The target is an Activator of Hsp90 ATPase homologue 1/2-like C-terminal domain-containing protein from Pseudomonadota.

Target sequence: MTQASAAHTSFVIERSFAAPPAAVFTAWSDLESKRQWSDCHAENTVEFSLDFRPLGRETHRVAHPEHGDQVVEKVFFDIRVDRRIVFGYDITVNGQRLSVSLVTVEFTPTSTGTRMIYTEQIAYLDGHHDLEQRIHGTGEGLDRLRLHVEAYRGVVQ

Starting minibinder sequence: SEEKYKDFDSSFREAFGFTDDQLKILRKIYDYLKEKNIKDEGKIYFFLKDAFRDMGVPSDSEKLKKAFSLLYYFAFN

Predicted complex (target, then binder):
């Protein structure tokens, strides 16, 4: 039934930040910043690397003692500083690729900071489906991004 | 009182030539790190990069490493 199949869907998440576009963008482009907000499994992370440039890669590998390996590999395709990031990524669990996505992140200045629009198009592979969990987990990650970026402003304001 | 920042201010002025306005930003970061006992190097480095951006200071790696060492010393040593 699910052999060699692909099913496609998409979602959009919008977040507002009390910070300028350059600060929000830097949280994506800088390795230490990206690790801080995006790695919620740090004690099990065996690799987190970032080469933030067109055709550069980001790798996040988690080795959980009971649940096995999770690997997220990203490739960046289009970067407009402070404005837009386009990347593809996959998720592999225990050697099985579950999905491949294209993501567009857009940053627009507003009177109070930045509006960020995260758009993801997904190909789910071989019967795998996790859309509700994917949206929820992505939203939580972007909320951590907002807390990370806004923490500095709360300290210095 | 500004007395508790005397050596802090002097060190950053000597190392970087920071203005009083720039030092005000660094003092707030220092107080926060110390109060919350935040020793996570990634978090401290992130705060310094944002501070340099607000100060208009170029974020080269040598300046950031120097600022990190000095800030960490005052906050936790």
């Amino acid at each position: 039934m699910t052999q060699a199949s692909a099913a496609h869907t998409s979602f959009v998440i919008e977040r507002s930040f009390a910070a300028p576009p350059a600060a929000v963008f830097t949280a994506w482009s800088d390795l230490e910043s990206k690790r801080q907000w995006s790695d919620c499994h740090a004690e099990n992370t065996v690799e987190f690397s970032l080469d933030f440039r067109p055709l550069g890669r980001e790798t996040h590998r988690v080795a959980h003692p009971e649940h096995g390996d999770q690997v997220v590999e990203k490739v960046f395709f289009d970067i407009r500083v402070d404005r837009r990031i386009v990347f593809g990524y996959d998720i592999t669990v225990n050697g099985q690729r579950l999905s491949v996505s294209l993501v567009t992140v857009e940053f627009t200045p507003t009177s109070t900071g930045t509006r960020m629009i995260y758009t993801e198009q997904i190909a789910y592979l071989d019967g795998h489906h996790d859309l509700e969990q994917r949206i929820h987990g992505t939203g939580e990650g972007l909320d951590r991004l907002r807390l990370h970026v806004e923490a500095y402003r709360g300290v210095v304001q | 009182s500004e007395e508790k920042y005397k050596d802090f201010d002097s060190s950053f002025r000597e190392a970087f030539g920071f203005t009083d306005d720039q030092l005000k930003i660094l003092r707030k970061i220092y107080d926060y790190l110390k109060e919350k006992n935040i020793k996570d190097e990634g978090k401290i480095y992130f705060f310094l990069k944002d501070a340099f951006r607000d100060m208009g200071v170029p974020s080269d790696s040598e300046k950031l490493k120097k600022a990190f060492s000095l800030l960490y010393y005052f906050a936790f040593n």

Every structure and outcome here comes from computation, so "better" and "worse" reflect predictions, not measured affinities.

The first mutant of the binder is Lys28Met + Asp50Glu + Asp54Ser. Lys28, in helix 2, lies against the target's Val155 and Val156 and hydrogen-bonds to the Val156 backbone. In helix 3, both aspartates touch the target's Tyr152, and Asp54 also hydrogen-bonds to it and forms a salt bridge with Arg153. The mutant is predicted to bind worse, so the starting design remains the incumbent. No reliable pose emerges, but methionine cannot make lysine's hydrogen bond and serine cannot form a salt bridge, so either loss could contribute.

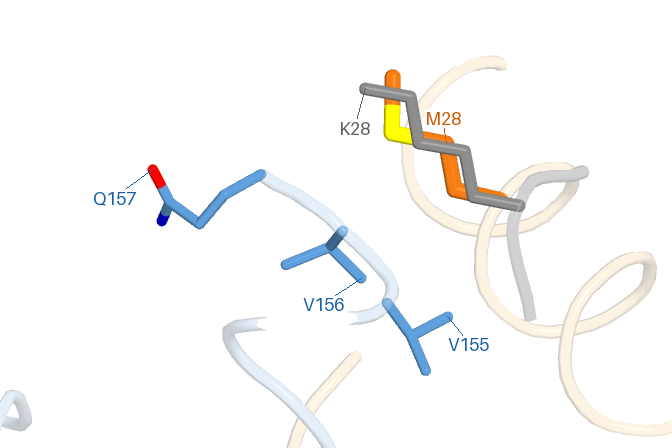
Lys28Met overlaid on the earlier pose near target Val155, Val156 and Gln157, with the old side chain gray, the new one orange and target residues blue. Each close-up shows one of several predicted models, with close polar atoms joined by dashes; the text counts only contacts that most of the models share.

Asp54Glu alone lengthens the side chain that engages the target's Tyr152 and Arg153. Predicted affinity decreases. The binder's placement is uncertain, but since the charge is preserved, the carboxylate's reach probably matters.

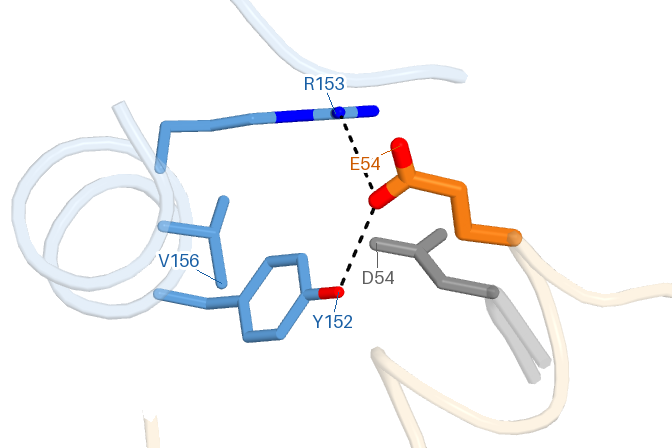
Asp54Glu beside target Tyr152, Arg153 and Val156.

Phe46Ile replaces a helix 3 ring that rests on the target's Ser33, His148 and Val149. This mutant is a better predicted binder and becomes the incumbent. Ile46 keeps Ser33 and His148 and trades Val149 for the target's Glu32 and Gln36, while the binder's Ile29 leaves Tyr152. A compact, branched side chain may fit between these target helices more easily than a ring.

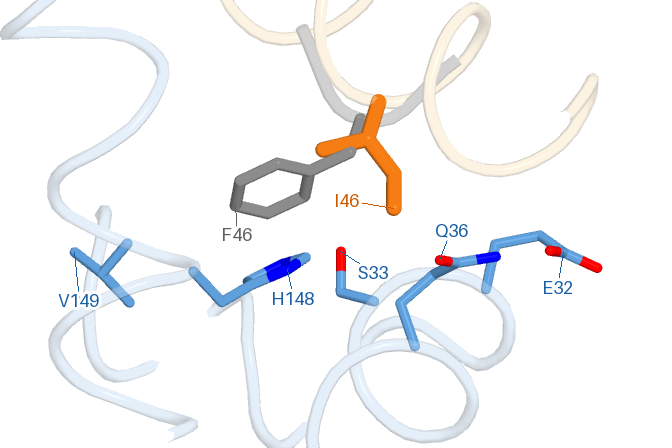
Phe46Ile among target Glu32, Ser33, Gln36, His148 and Val149.

Lys43Gln + Lys49Ile removes two positive charges from helix 3. Lys43 touches the target's Gln36, and Lys49 forms a salt bridge with its Asp30. The mutant is predicted to bind far worse and has no dependable pose. Losing the salt bridge without compensation is plausible as a cause, though the changes cannot be separated.

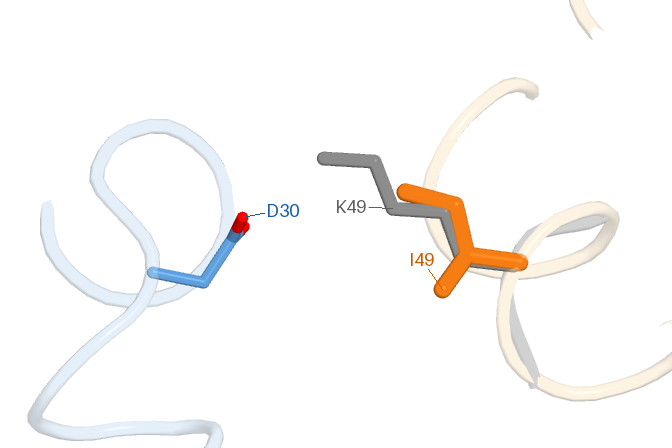
Lys49Ile overlaid on the earlier pose near target Asp30.

Lys43Leu + Asp50Phe + Ala51Phe puts hydrophobic groups where Lys43 meets the target's Gln36 and where Asp50 and Ala51 meet its Tyr152. Predicted affinity decreases sharply. The model cannot place the binder confidently; two adjacent rings may crowd a tyrosine that previously faced small side chains.

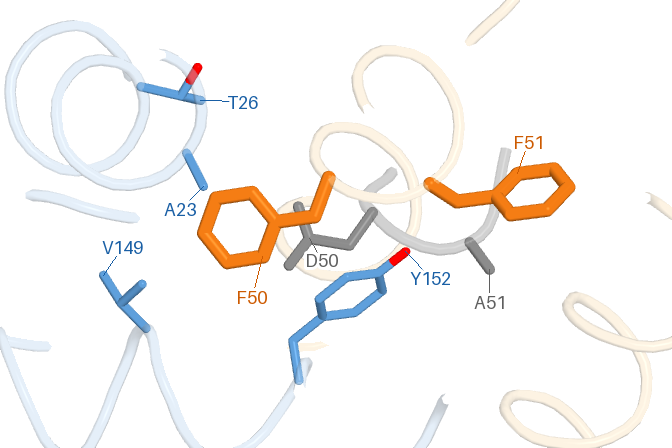
Asp50Phe + Ala51Phe near target Ala23, Thr26, Val149 and Tyr152.

Asp50Met exchanges the acid lying against the target's Tyr152 for a flexible, nonpolar chain. The result is a poorer predicted binder. Met50 still touches Tyr152, the backbone of binder Ala51 gains a hydrogen bond to that tyrosine, and binder Arg53 pairs with target Asp82. Binder Lys28, however, loses target Val155. These mixed effects do not clearly explain the decline.

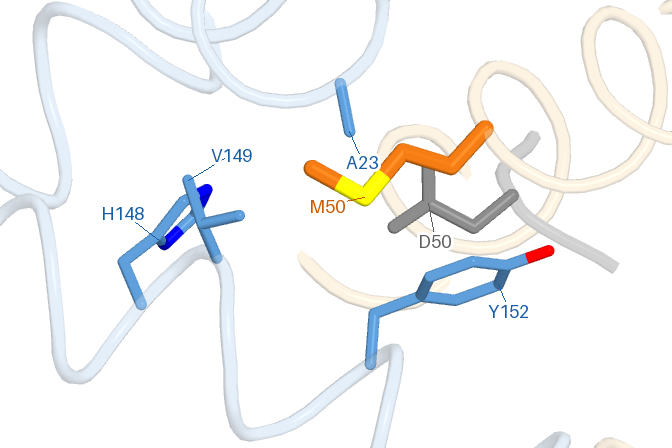
Asp50Met near target Ala23, His148, Val149 and Tyr152.

Ala51Tyr + Asp54Asn alters two neighbors of the target's Tyr152, one of which also pairs with Arg153. The mutant is predicted to bind worse. Without a trustworthy pose, the candidate reasons are extra bulk at 51 and a neutral amide at 54 that cannot form the salt bridge.

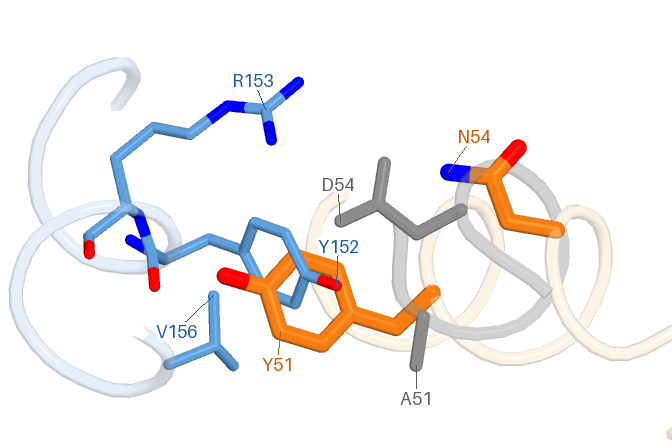
Ala51Tyr + Asp54Asn overlaid on the earlier pose near target Tyr152, Arg153 and Val156.

Next comes Lys49Ile + Asp50Met + Ser61Lys. Lys49 pairs with the target's Asp30, Asp50 touches its Tyr152, and Ser61, in helix 4, has no lasting contact. Predicted affinity increases greatly, and all three changes enter the incumbent.

The binder shifts. Ile49 now covers the target's Ala22 and Ala23, Met50 spans its Ala19 and Tyr152, and Lys61 stays uninvolved. Binder Ile46 leaves target Glu32 and Ser33 for Thr26, and binder Ile29 regains Tyr152. Meanwhile, binder Lys28 loses Val155, and binder Asp40 approaches the like-charged target Asp30. Burying the alanine-rich patch probably outweighs the lost salt bridge. Ile49 and Met50 each appeared in a poorer mutant earlier, so the gain seems to depend on the combination.

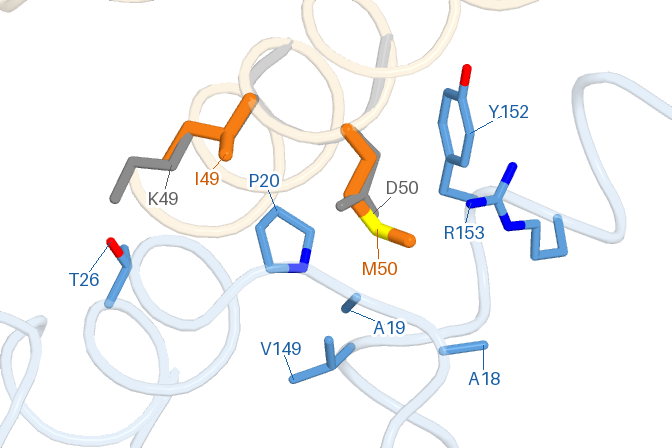
Lys49Ile + Asp50Met, with the old binder overlaid on the new pose, near target Ala19, Pro20, Thr26, Val149 and Tyr152.

In Ile29Arg + Phe47Ala + Asp54Glu, all three original residues touch the target's Tyr152. Phe47, in helix 3, also covers its Ala151 and Val155, and Asp54 pairs with Arg153. This is a much poorer predicted binder, with no settled pose. Removing the ring and adding a charge likely spoils the hydrophobic packing, although Glu54 may share the blame.

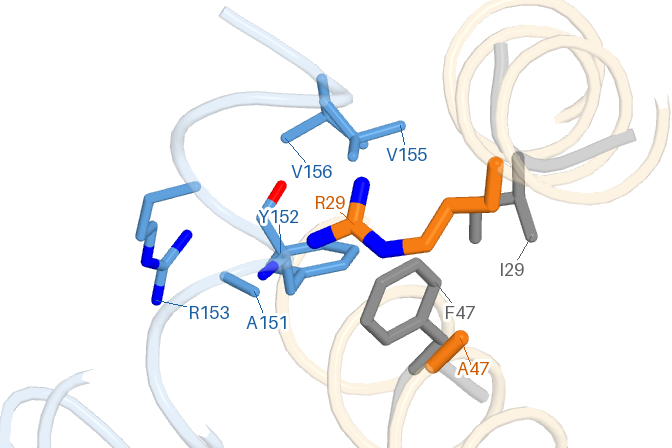
Ile29Arg + Phe47Ala overlaid on the earlier pose near target Ala151, Tyr152, Arg153 and Val155.

Tyr32Ile changes the helix 2 residue that leans on the target's Val155. The mutant is predicted to bind far worse. Its pose is unresolved, but isoleucine is also hydrophobic, which suggests that the ring's reach or flat shape matters.

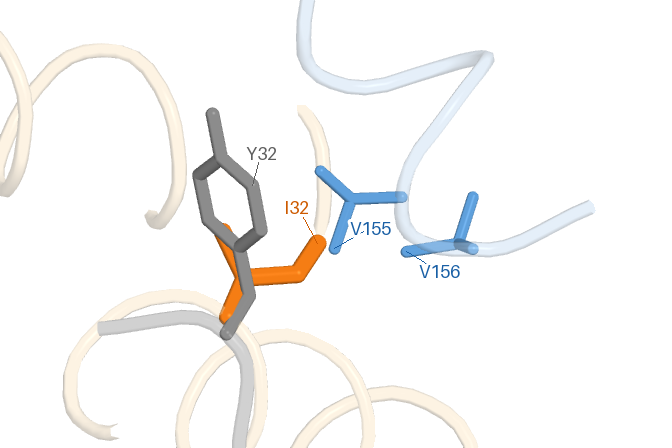
Tyr32Ile overlaid on the earlier pose near target Val155 and Val156.

Ile29Leu + Tyr32Leu + Asp40His alters the helix 2 contacts with the target's Tyr152 and Val155, plus a loop residue. Asp40 hydrogen-bonds to target Gln36, touches Glu32, and sits near the negative charges of both Glu32 and Asp30. Predicted affinity decreases steeply, and no convincing pose is found. Any relief of repulsion is apparently outweighed, perhaps again by losing the Tyr32 ring.

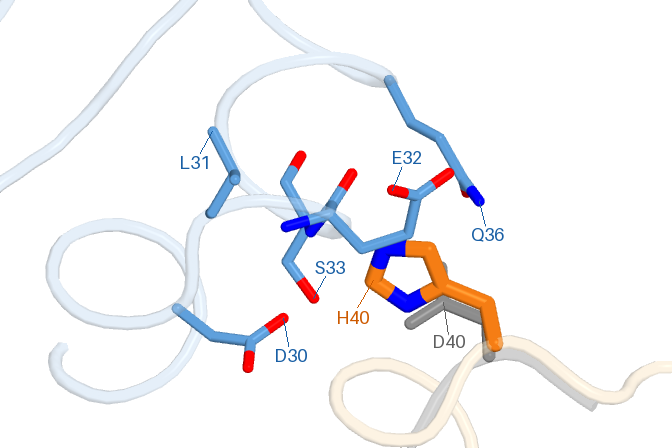
Asp40His overlaid on the earlier pose near target Asp30, Glu32, Ser33 and Gln36.

Lys43Phe replaces a side chain that now only grazes the target's Ser33, Gln36, His148 and Ala151. The mutant is a far poorer predicted binder. Phe43 finds no stable partner, and binder Asp40 is no longer near target Asp30. The contacts hardly explain so large a drop, though a nonpolar ring may suit these mostly polar surroundings badly.

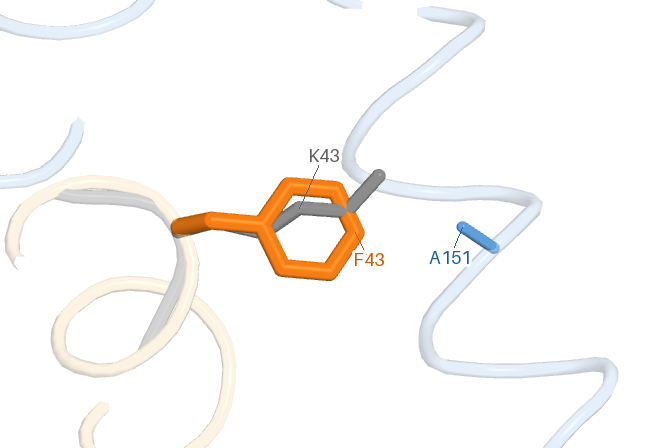
Lys43Phe, with the old binder overlaid on the new pose, near target Ala151.

Gly42Lys adds a long side chain where helix 3 brushes the target's Thr26, Asp30 and Ser33. It is predicted to bind much worse, and its placement is unclear. Lysine might in principle pair with Asp30, but this close approach probably leaves it no room.

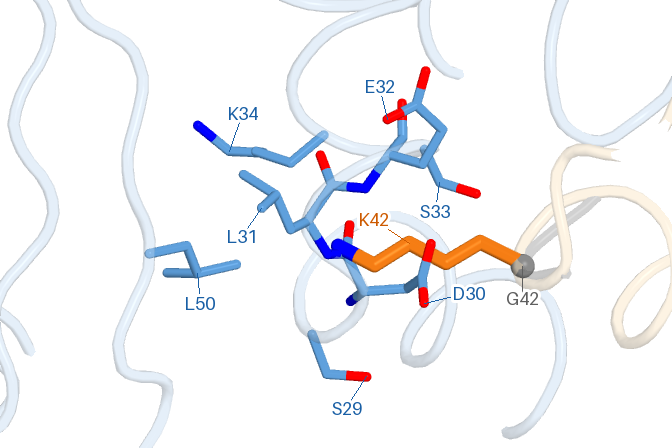
Gly42Lys overlaid on the earlier pose near target Asp30, Glu32 and Ser33.

Met50Tyr + Arg53Phe introduces two rings into helix 3. Met50 lies against the target's Ala19 and Tyr152, while Arg53 touches its Pro20 and sits near the like-charged Arg153. Predicted affinity decreases markedly. No firm pose results; rigid rings may fail to follow a surface that flexible chains can accommodate.

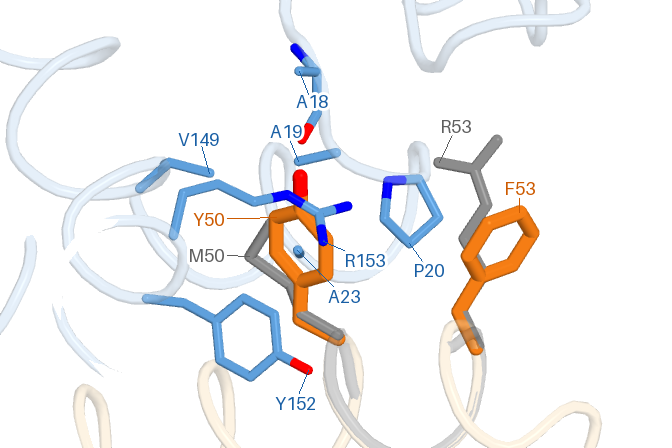
Met50Tyr + Arg53Phe overlaid on the earlier pose near target Ala19, Pro20, Tyr152 and Arg153.

Asp54Glu returns in the shifted incumbent, where Asp54 still engages the target's Tyr152 and Arg153. The mutant is predicted to bind worse. Glu54 keeps the hydrogen bond to Tyr152 but loses both the packing against it and the salt bridge. Binder Met50 gains target Ala23, while binder Ile46 loses target Val149. The extra methylene probably prevents the carboxylate from serving both partners.

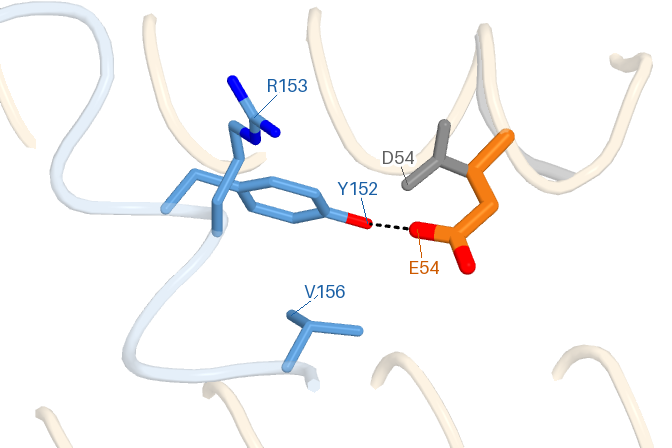
Asp54Glu beside target Tyr152, Arg153 and Val156.

Asp40Tyr + Ile46Met + Asp54Asn spans the interface. Asp40 touches the target's Glu32 and Gln36, Ile46 nestles among its Ala23, Thr26, Ala27 and Val149, and Asp54 holds Tyr152 and Arg153. The outcome is a much poorer predicted binder with no reliable pose. The missing charge at 54 and the altered shape at 46 are both suspects.

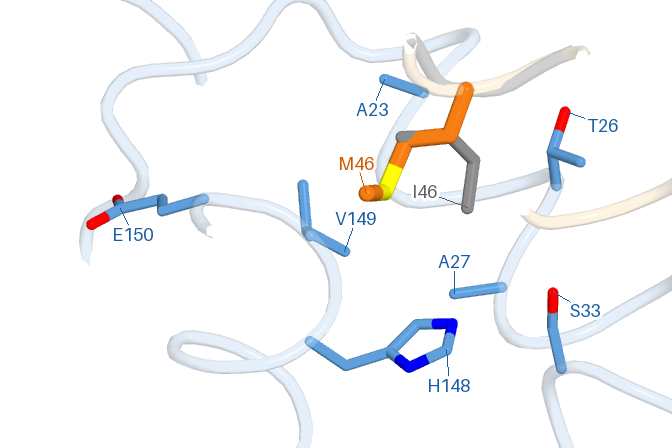
Ile46Met overlaid on the earlier pose near target Ala23, Thr26, Ala27 and Val149.

Ile38Val + Lys43Gln trims a loop residue with no steady contact and replaces the lysine that skims the target's Ser33, Gln36, His148 and Ala151. Predicted affinity increases, and both changes join the incumbent. Val38 remains uninvolved. Gln43 rests on target His148 and hydrogen-bonds to its side chain and backbone, while its own backbone bonds to target Ser33. An amide can both donate and accept hydrogen bonds, which likely suits this site, though Val38 may contribute. Gln43 was part of a poorer mutant before the pose shifted, so context seems to matter.

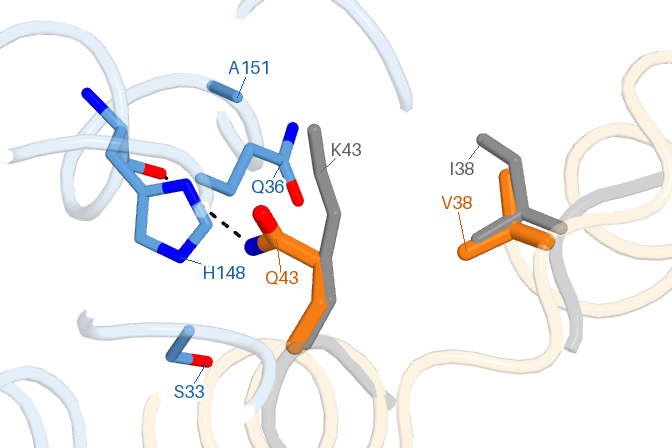
Ile38Val + Lys43Gln near target Ser33, Gln36, His148 and Ala151.

Tyr32Ile is tried on this incumbent, again replacing the ring against the target's Val155. The mutant is predicted to bind far worse and cannot be placed with confidence. The new bonds at 43 apparently do not make the ring dispensable.

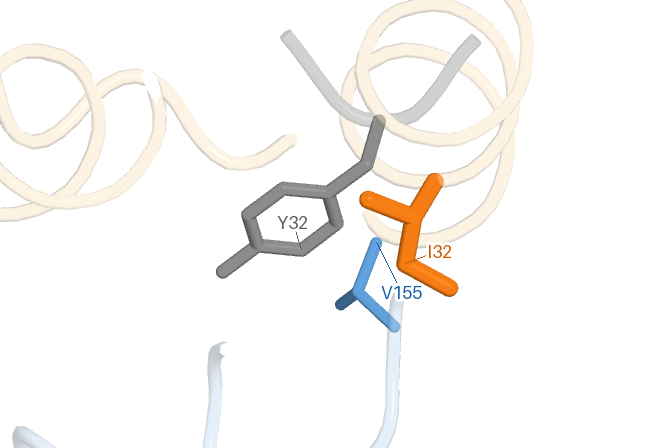
Tyr32Ile near target Val155.

The best design overall carries Ile38Val + Lys43Gln + Phe46Ile + Lys49Ile + Asp50Met + Ser61Lys. It has a confidently modelled interface and is predicted to bind far better than the start.

Final sequence: SEEKYKDFDSSFREAFGFTDDQLKILRKIYDYLKEKNVKDEGQIYIFLIMAFRDMGVPSDKEKLKKAFSLLYYFAFN

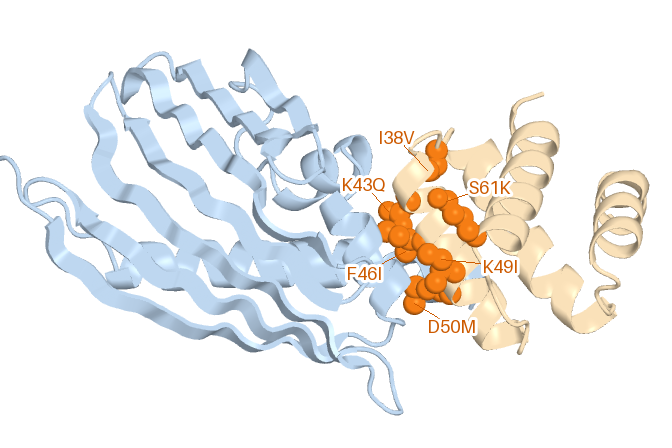
The final complex, with the target pale blue, the binder pale orange and side chains that differ from the start shown as orange spheres.

The predictions favor hydrophobic coverage of two neighboring target patches. Binder Ile29, Tyr32, Phe47 and Ala51 gather on the target's Ala151, Tyr152 and Val155, with the clearest evidence for the ring at 32. Binder Ile46, together with the Ile49 and Met50 pair, brings aliphatic side chains to the surface formed by target Ala19, Ala22, Ala23, Thr26, Ala27 and Val149.

Around these patches, the predictions favor well-fitted polar groups: a short acid at binder position 54 for target Tyr152 and Arg153, an amide at 43 for target His148, and the retained Lys28 for the target's Val156 backbone. Position 42, whose backbone bonds to target Asp30, appears best left as glycine. They disfavor lengthening Asp54, replacing Tyr32 with an aliphatic residue, and placing lysine at 42 or phenylalanine at 43. Neutralizing Asp54 and adding rings at 50, 51 or 53 also look unfavorable, though those changes appear only in combinations.